# Nanobody substitutions against a DUF1918 domain-containing protein from Agromyces

Target sequence: MEVIELRQTRELAAGDTLVNVHGRRFEVTKLVRVGRGIRVHYLTPEGDPGFFTAAPDAMSRVAAPIVVGSHAA

Starting nanobody: QVQLVESGGGLVQPGGSLRLSCAASGSISSFYSVGWYRQAPGEQRESVASMLSSGTTSYADSVKGRFTISRDNAKNTVALQMNSLKPEDTAVYYCHALRETFLTSTEYWGQGTQVTVSS

Folding the sequences together gives this model.
Amino acid sequence: MEVIELRQTRELAAGDTLVNVHGRRFEVTKLVRVGRGIRVHYLTPEGDPGFFTAAPDAMSRVAAPIVVGSHAA
Amino acid sequence: QVQLVESGGGLVQPGGSLRLSCAASGSISSFYSVGWYRQAPGEQRESVASMLSSGTTSYADSVKGRFTISRDNAKNTVALQMNSLKPEDTAVYYCHALRETFLTSTEYWGQGTQVTVSS
């Protein structure tokens, strides 16, 4: 079980799981500086590549492991 | 730029069968969901059958056991086999696909094909 946290774009890394507004999961594959922004490359759940560009301090929803088991019960 | 094109609609007697086909201009493997909707005049459009990218299928209760959705990977098509047709199956049938990216979700619809079940 995972929880959703907010993370700045600059703090994303390959292997992170982005979660869109509908709860679907997208695996980050790489990040590339593009001017003052960061292009975040990812795979869709279907395995297709995609990307978006955001400011380094823009927030994204990321799935992270549950740290405290009492909330999972 | 994805286009969906339906074929196979028509007039059929009650108890008869029709096979609808939907050809996609892009790879159907890129869609989260493909399927069929229908709409009769004055009614809301309703889902008839769907197939997720995982292969999981779903059917409306009114068509279970009579309709079968399938995918043809070689032809890049989605089909709906409709057996034991009833007058209440009369509707325009639409091919539907959903592509979802991280920031957006895009629906694609075919033009619709008329199915009429009448003696």

Structures and outcomes alike were computed, so each result below is a forecast of how binding would change, not a laboratory observation. Residues are numbered sequentially along each chain.

## The CDR3 and CDR1 loops

Trial 1 made the substitution F102V in CDR3. The starting design had no reliable modelled placement on the target, so what F102 touched could not be said. The variant ranked lower, a predicted loss, and the starting design was kept. V102 had no dependable placement either. Valine is smaller than phenylalanine and has no aromatic ring, which may be why it did worse, though no contacts were available to confirm it.

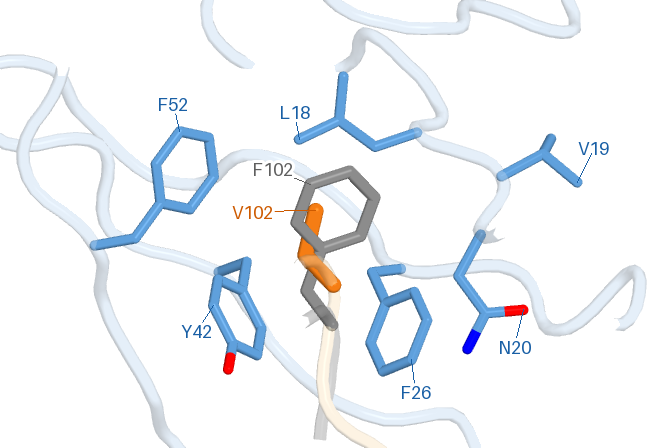
Close-up of F102V, with the old side chain in gray, the new one in orange and the target's L18, V19, N20, F26, Y42 and F52 in blue. Here and below, any dashes link polar atoms that lie close in one sampled model; the text goes by what most predictions agree on, which may be fewer bonds.

Trial 2 moved to CDR1 with S29N, again from the starting design and again without a trustworthy view of what the old serine met. Predicted binding was essentially unchanged, and S29 stayed. The variant's placement was just as uncertain. Both side chains are small, polar and uncharged, so a neutral result is unsurprising.

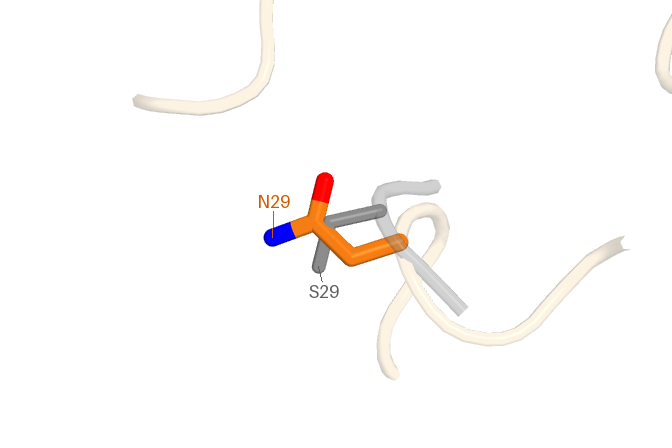
Close-up of S29N, where no target residue lies close enough to be drawn.

Trial 3 was E100Q, which removed a negative charge from CDR3 while nearly keeping the side chain's size. The partners of E100 were unknown at this stage. The variant ranked about level with the starting design, which was retained. With no settled placement before or after, the contacts could not show whether the charge had a partner on the target.

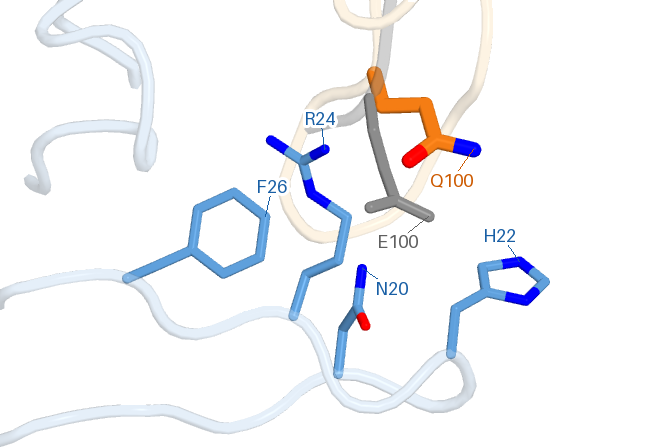
Close-up of E100Q, with the target's N20, H22, R24 and F26.

Trial 4 joined two CDR3 substitutions, T101I + S105D. Neither original residue had a contact that could be read with confidence. Together they were predicted to diminish binding, and neither was carried forward. One put a greasy, branched side chain in place of a small polar one, and the other added a negative charge. The pair was not split, so the loss cannot be assigned to either.

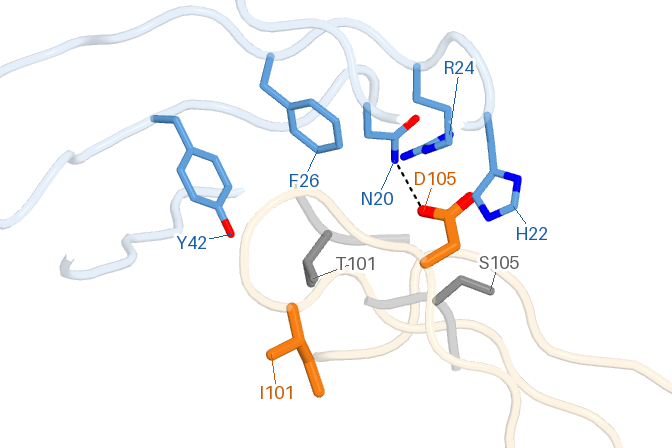
Close-up of T101I and S105D, with the target's N20, H22, R24, F26 and Y42.

Trial 5 changed neighbouring aromatic residues in CDR1, F31Y + Y32D. Their contacts, too, were unresolved in the starting design. The modelled interaction got weaker, and both original residues stayed. Y32D is the more drastic swap chemically, trading a ring for a negative charge, but the trial does not show which substitution did the harm.

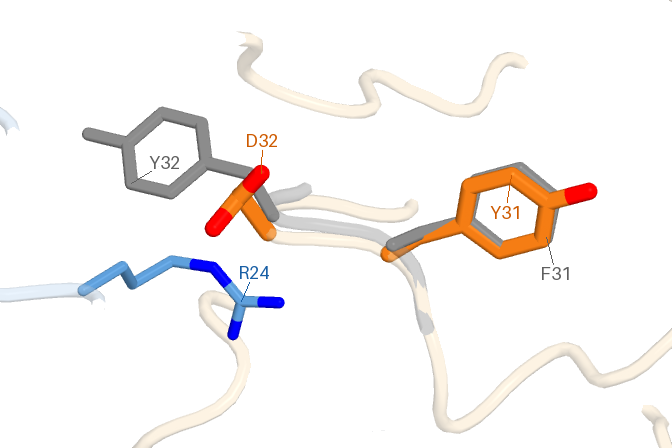
Close-up of F31Y and Y32D near the target's R24, with the old binder laid onto the new pose.

Trial 6 returned to CDR3 with F102T + L103V, both reducing greasy bulk. The contacts of F102 and L103 were still undefined. The result was a predicted loss, so the starting design remained the best design so far. Smaller side chains offer less nonpolar surface, a plausible cause, but the share belonging to each position is unknown.

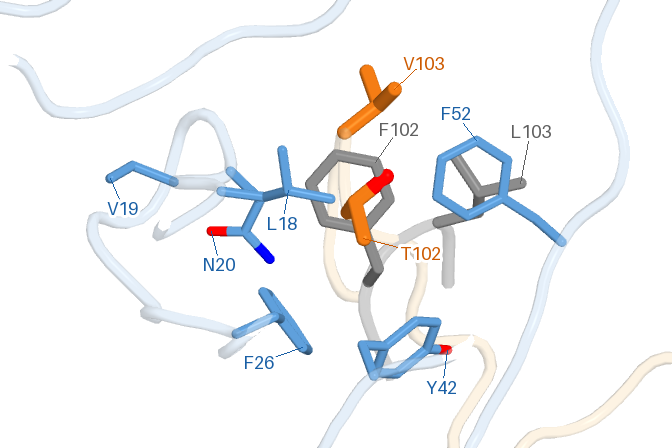
Close-up of F102T and L103V, with the target's L18, V19, N20, F26, Y42 and F52.

## CDR1 position 30 and the CDR3 loop

Trial 7 was S30V in CDR1, replacing a small polar residue whose surroundings could not be read. This variant ranked higher than the starting design and became the best design so far, so V30 was carried forward. It also came with a placement clear enough to interpret, in which V30 lay against the target's D48. Valine's larger side chain probably filled space that serine left open.

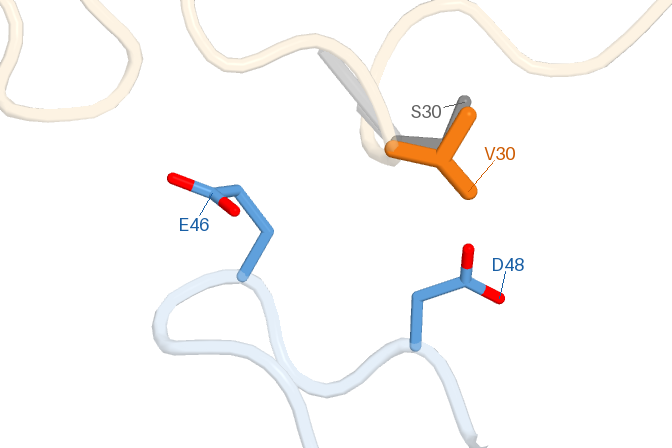
Close-up of S30V, with the target's E46 and D48.

Trial 8 tested R99W in CDR3. In the best design so far, R99 formed a salt bridge with the target's D48, pairing a positive charge with a negative one. The substitution made no real difference to predicted binding, and R99 stayed. W99 only grazed D48. The salt bridge was gone without a net cost, and the contacts do not show what compensated for it.

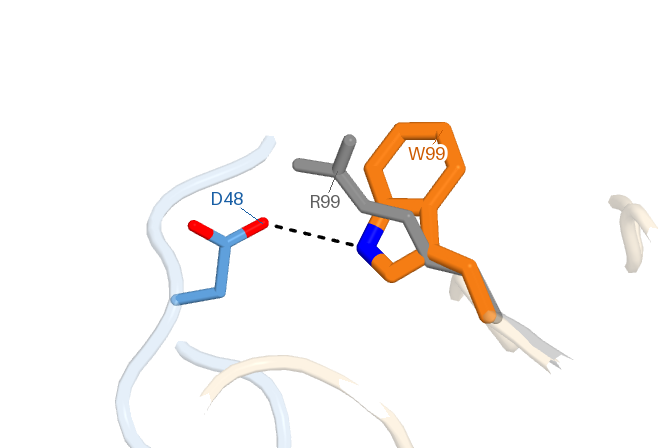
Close-up of R99W, with the target's D48.

Trial 9 was F102I. With a clear placement available, F102 could be seen nestled among the target's L18, V19, N20, F26, Y42 and F52, while its backbone hydrogen-bonded to Y42. The variant was predicted to bind far more weakly, and F102 was kept. The reliable placement vanished as well. Isoleucine is greasy too, so the missing piece was probably the aromatic ring, a reading that also fits the losses with valine and threonine.

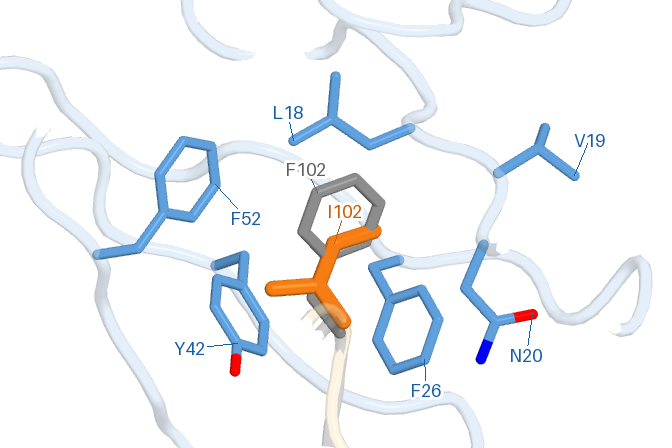
Close-up of F102I, with the target's L18, V19, N20, F26, Y42 and F52.

## CDR2 position 53 and CDR3 position 99

Trial 10 made S53Y, a substitution in CDR2. S53 hydrogen-bonded to the target's E46 and sat snugly against it. The modelled interaction weakened, and the serine was retained. No dependable placement remained for Y53. Tyrosine can also hydrogen-bond, so its much greater size is the likelier problem at so close a contact.

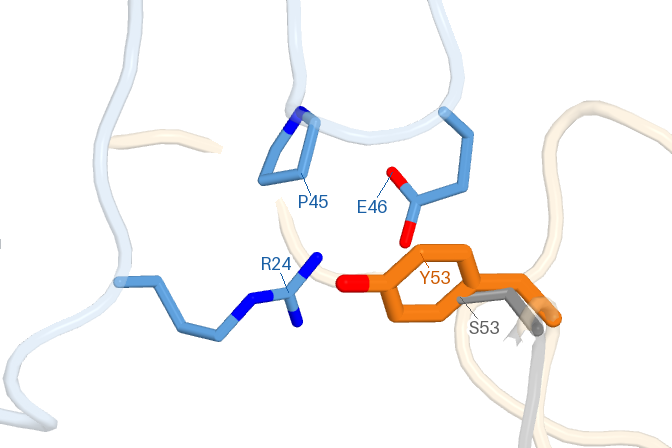
Close-up of S53Y, with the target's R24, P45 and E46.

Trial 11 revisited position 99 with R99N, again replacing the arginine that paired with the target's D48. This time the variant ranked lower, and R99 remained. Its placement could not be trusted. Asparagine is uncharged and shorter, so it could offer neither arginine's charge nor the bulk of the tryptophan tried earlier, which may explain why it fared worse.

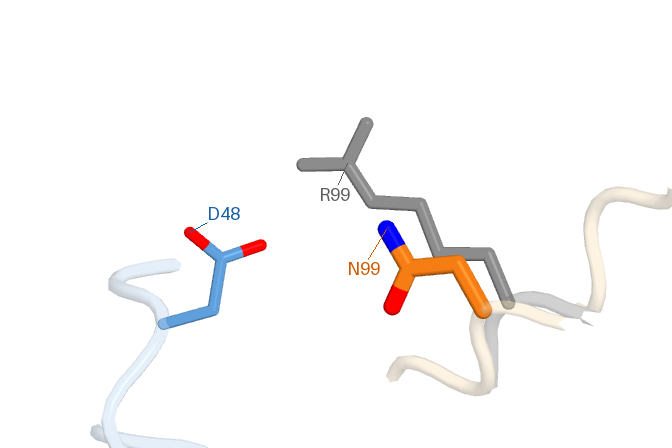
Close-up of R99N, with the target's D48.

## CDR1 position 32 and CDR3 position 101

Trial 12 was Y32G, removing a whole side chain from CDR1. Y32 had rested against the target's R24. Predicted binding came out roughly equal, and the tyrosine was kept. The binder shifted on the target: G32 skimmed E46 and D48, V30 left D48, and S53 exchanged its contacts with E46 for a hydrogen bond to D48. E100 now lay against the target's F26 and P45. These new contacts may have offset those that were lost.

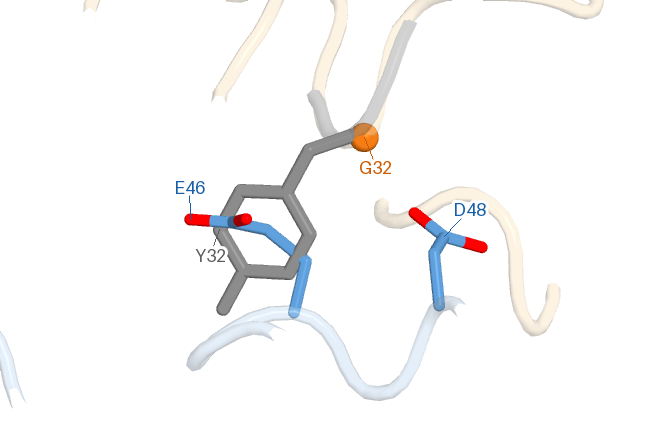
Close-up of Y32G, with the target's E46 and D48 and the old binder laid onto the new pose.

Trial 13 was T101G in CDR3. T101 made only light contact with the target's N20, F26 and Y42. The substitution was predicted to boost binding, and the variant, carrying V30 and G101, became the best design so far. G101 brushed the same three residues, while E100 no longer pressed against R24. The contacts therefore do not explain the gain. Glycine's small size and flexibility may have let the loop settle more easily.

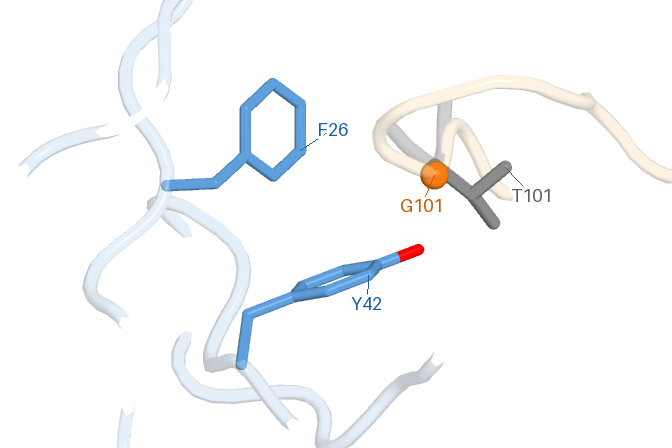
Close-up of T101G, with the target's F26 and Y42.

Trial 14 tried Y32L, with Y32 still lying against the target's R24. The predicted loss was large, and Y32 stayed. The variant had no reliable placement. Leucine sets greasy bulk near a charged arginine without offering an aromatic ring. Glycine, tested before G101 was in place, had at least removed the bulk, which may be why it was tolerated.

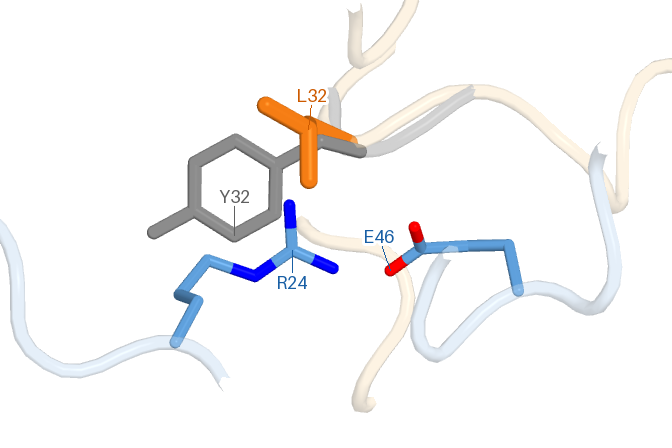
Close-up of Y32L, with the target's R24 and E46 and the variant laid onto the earlier design's pose.

## Paired charges and the turn of CDR3

Trial 15 combined V30S + E100Q. V30 was resting against the target's D48, and E100 formed a salt bridge with the target's R24. Together the substitutions ranked far lower, and neither was adopted. The clear placement disappeared. The pair gave up both a nonpolar side chain and a charge that had an opposite partner, but the trial cannot say how much each mattered. E100Q alone had been neutral in the starting design, where no such partner could be seen.

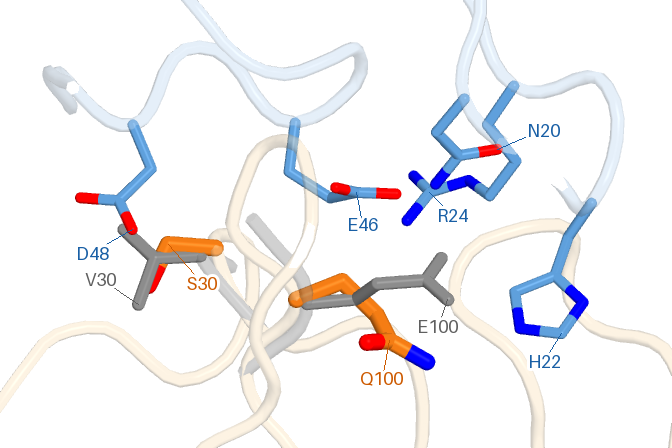
Close-up of V30S and E100Q, with the target's N20, H22, R24, E46 and D48 and the variant laid onto the earlier design's pose.

Trial 16 was G101A, adding a single methyl group where glycine skimmed the target's N20, F26 and Y42. A predicted loss followed, and G101 was kept. A101 had the same light contacts, so they do not account for the drop. Alanine is slightly larger and less flexible than glycine, and either property could matter here.

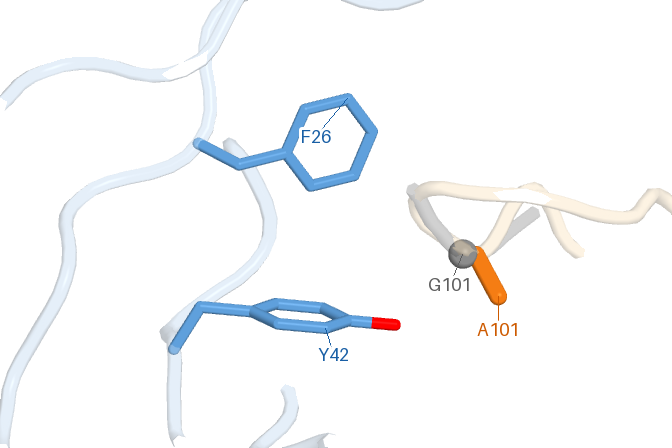
Close-up of G101A, with the target's F26 and Y42.

## CDR1 and the D48 contact

Trial 17 paired F31M + R99Y. F31 only brushed the target's E46, while R99 held its salt bridge with D48. The modelled interaction became much stronger, and both substitutions were carried into the new best design so far. M31 still just brushed E46. Y99 hydrogen-bonded to D48 and lay against it, and E100 gained a contact with the target's H22. Tyrosine can combine polar and aromatic contact, a likely contributor, but the two substitutions were never separated.

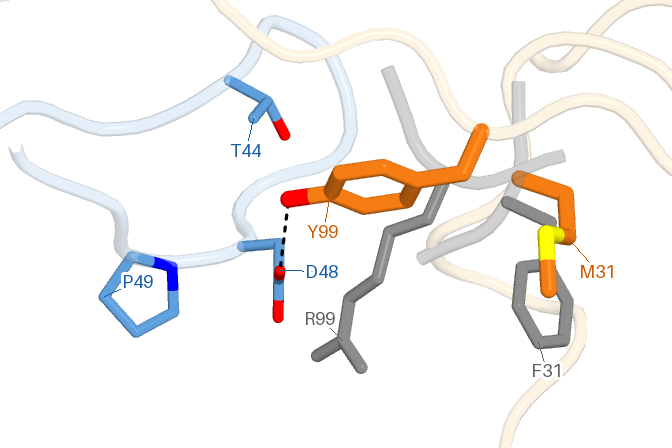
Close-up of F31M and R99Y, with the target's T44, D48 and P49.

Trial 18 combined S29K + Y99H. S29 lightly touched the target's E46, and Y99 both hydrogen-bonded to D48 and lay against it. The variant ranked about level, so S29 and Y99 stayed. K29 touched E46 no more closely than serine had, and H99 kept the hydrogen bond but lost the broader contact. Lysine's positive charge near E46 may have made up for that, though the pair leaves this open.

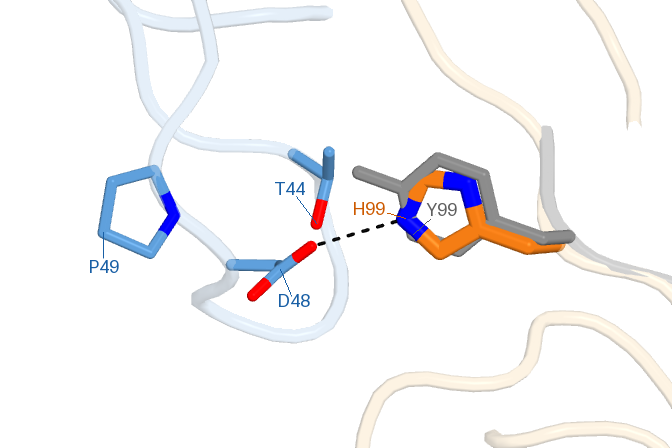
Close-up of Y99H, with the target's T44, D48 and P49.

## The final interface and what this target wants

The overall best was the design from trial 17, which differs from the start by S30V + F31M + R99Y + T101G and is predicted to bind far better.

Final nanobody: QVQLVESGGGLVQPGGSLRLSCAASGSISVMYSVGWYRQAPGEQRESVASMLSSGTTSYADSVKGRFTISRDNAKNTVALQMNSLKPEDTAVYYCHALYEGFLTSTEYWGQGTQVTVSS

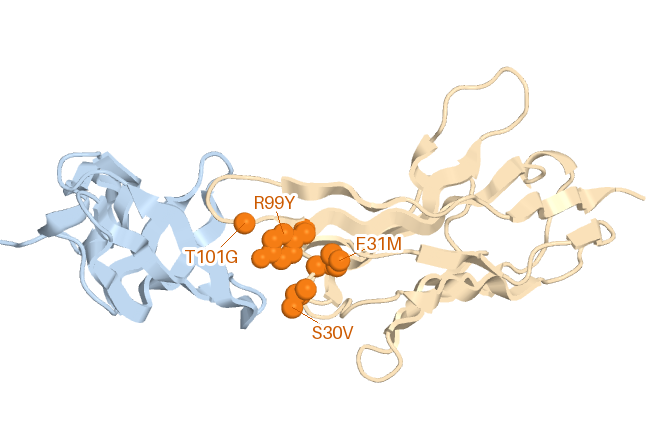
The whole final complex, with the target in pale blue, the binder in pale orange and the side chains that differ from the start as orange spheres.

The predictions favor a large aromatic side chain at binder position 102, set among the target's L18, V19, N20, F26, Y42 and F52. Valine and isoleucine each lost ground there, as did threonine alongside L103V. L103 lies against the target's F52, and leucine is worth keeping, although its own importance was never isolated.

Around this greasy center, the target offers charged residues. Near D48, position 99 appears to suit tyrosine, which both hydrogen-bonds and makes close contact. Tryptophan matched arginine, histidine matched tyrosine when paired with S29K, and the short, uncharged asparagine did worse. At position 30, valine improved on serine. Near E46, position 53 favors a small polar serine over bulky tyrosine.

For R24, the models favor tyrosine at position 32 and glutamate at position 100. Leucine at 32 is best avoided, while glycine was tolerated only with a shifted placement. The case for glutamate rests on its salt bridge, because E100Q was neutral alone and costly only alongside V30S. Position 101 favors glycine, with even alanine predicted to be worse. Positions 29 and 31 touch the target only lightly, and their trials give no firm preference.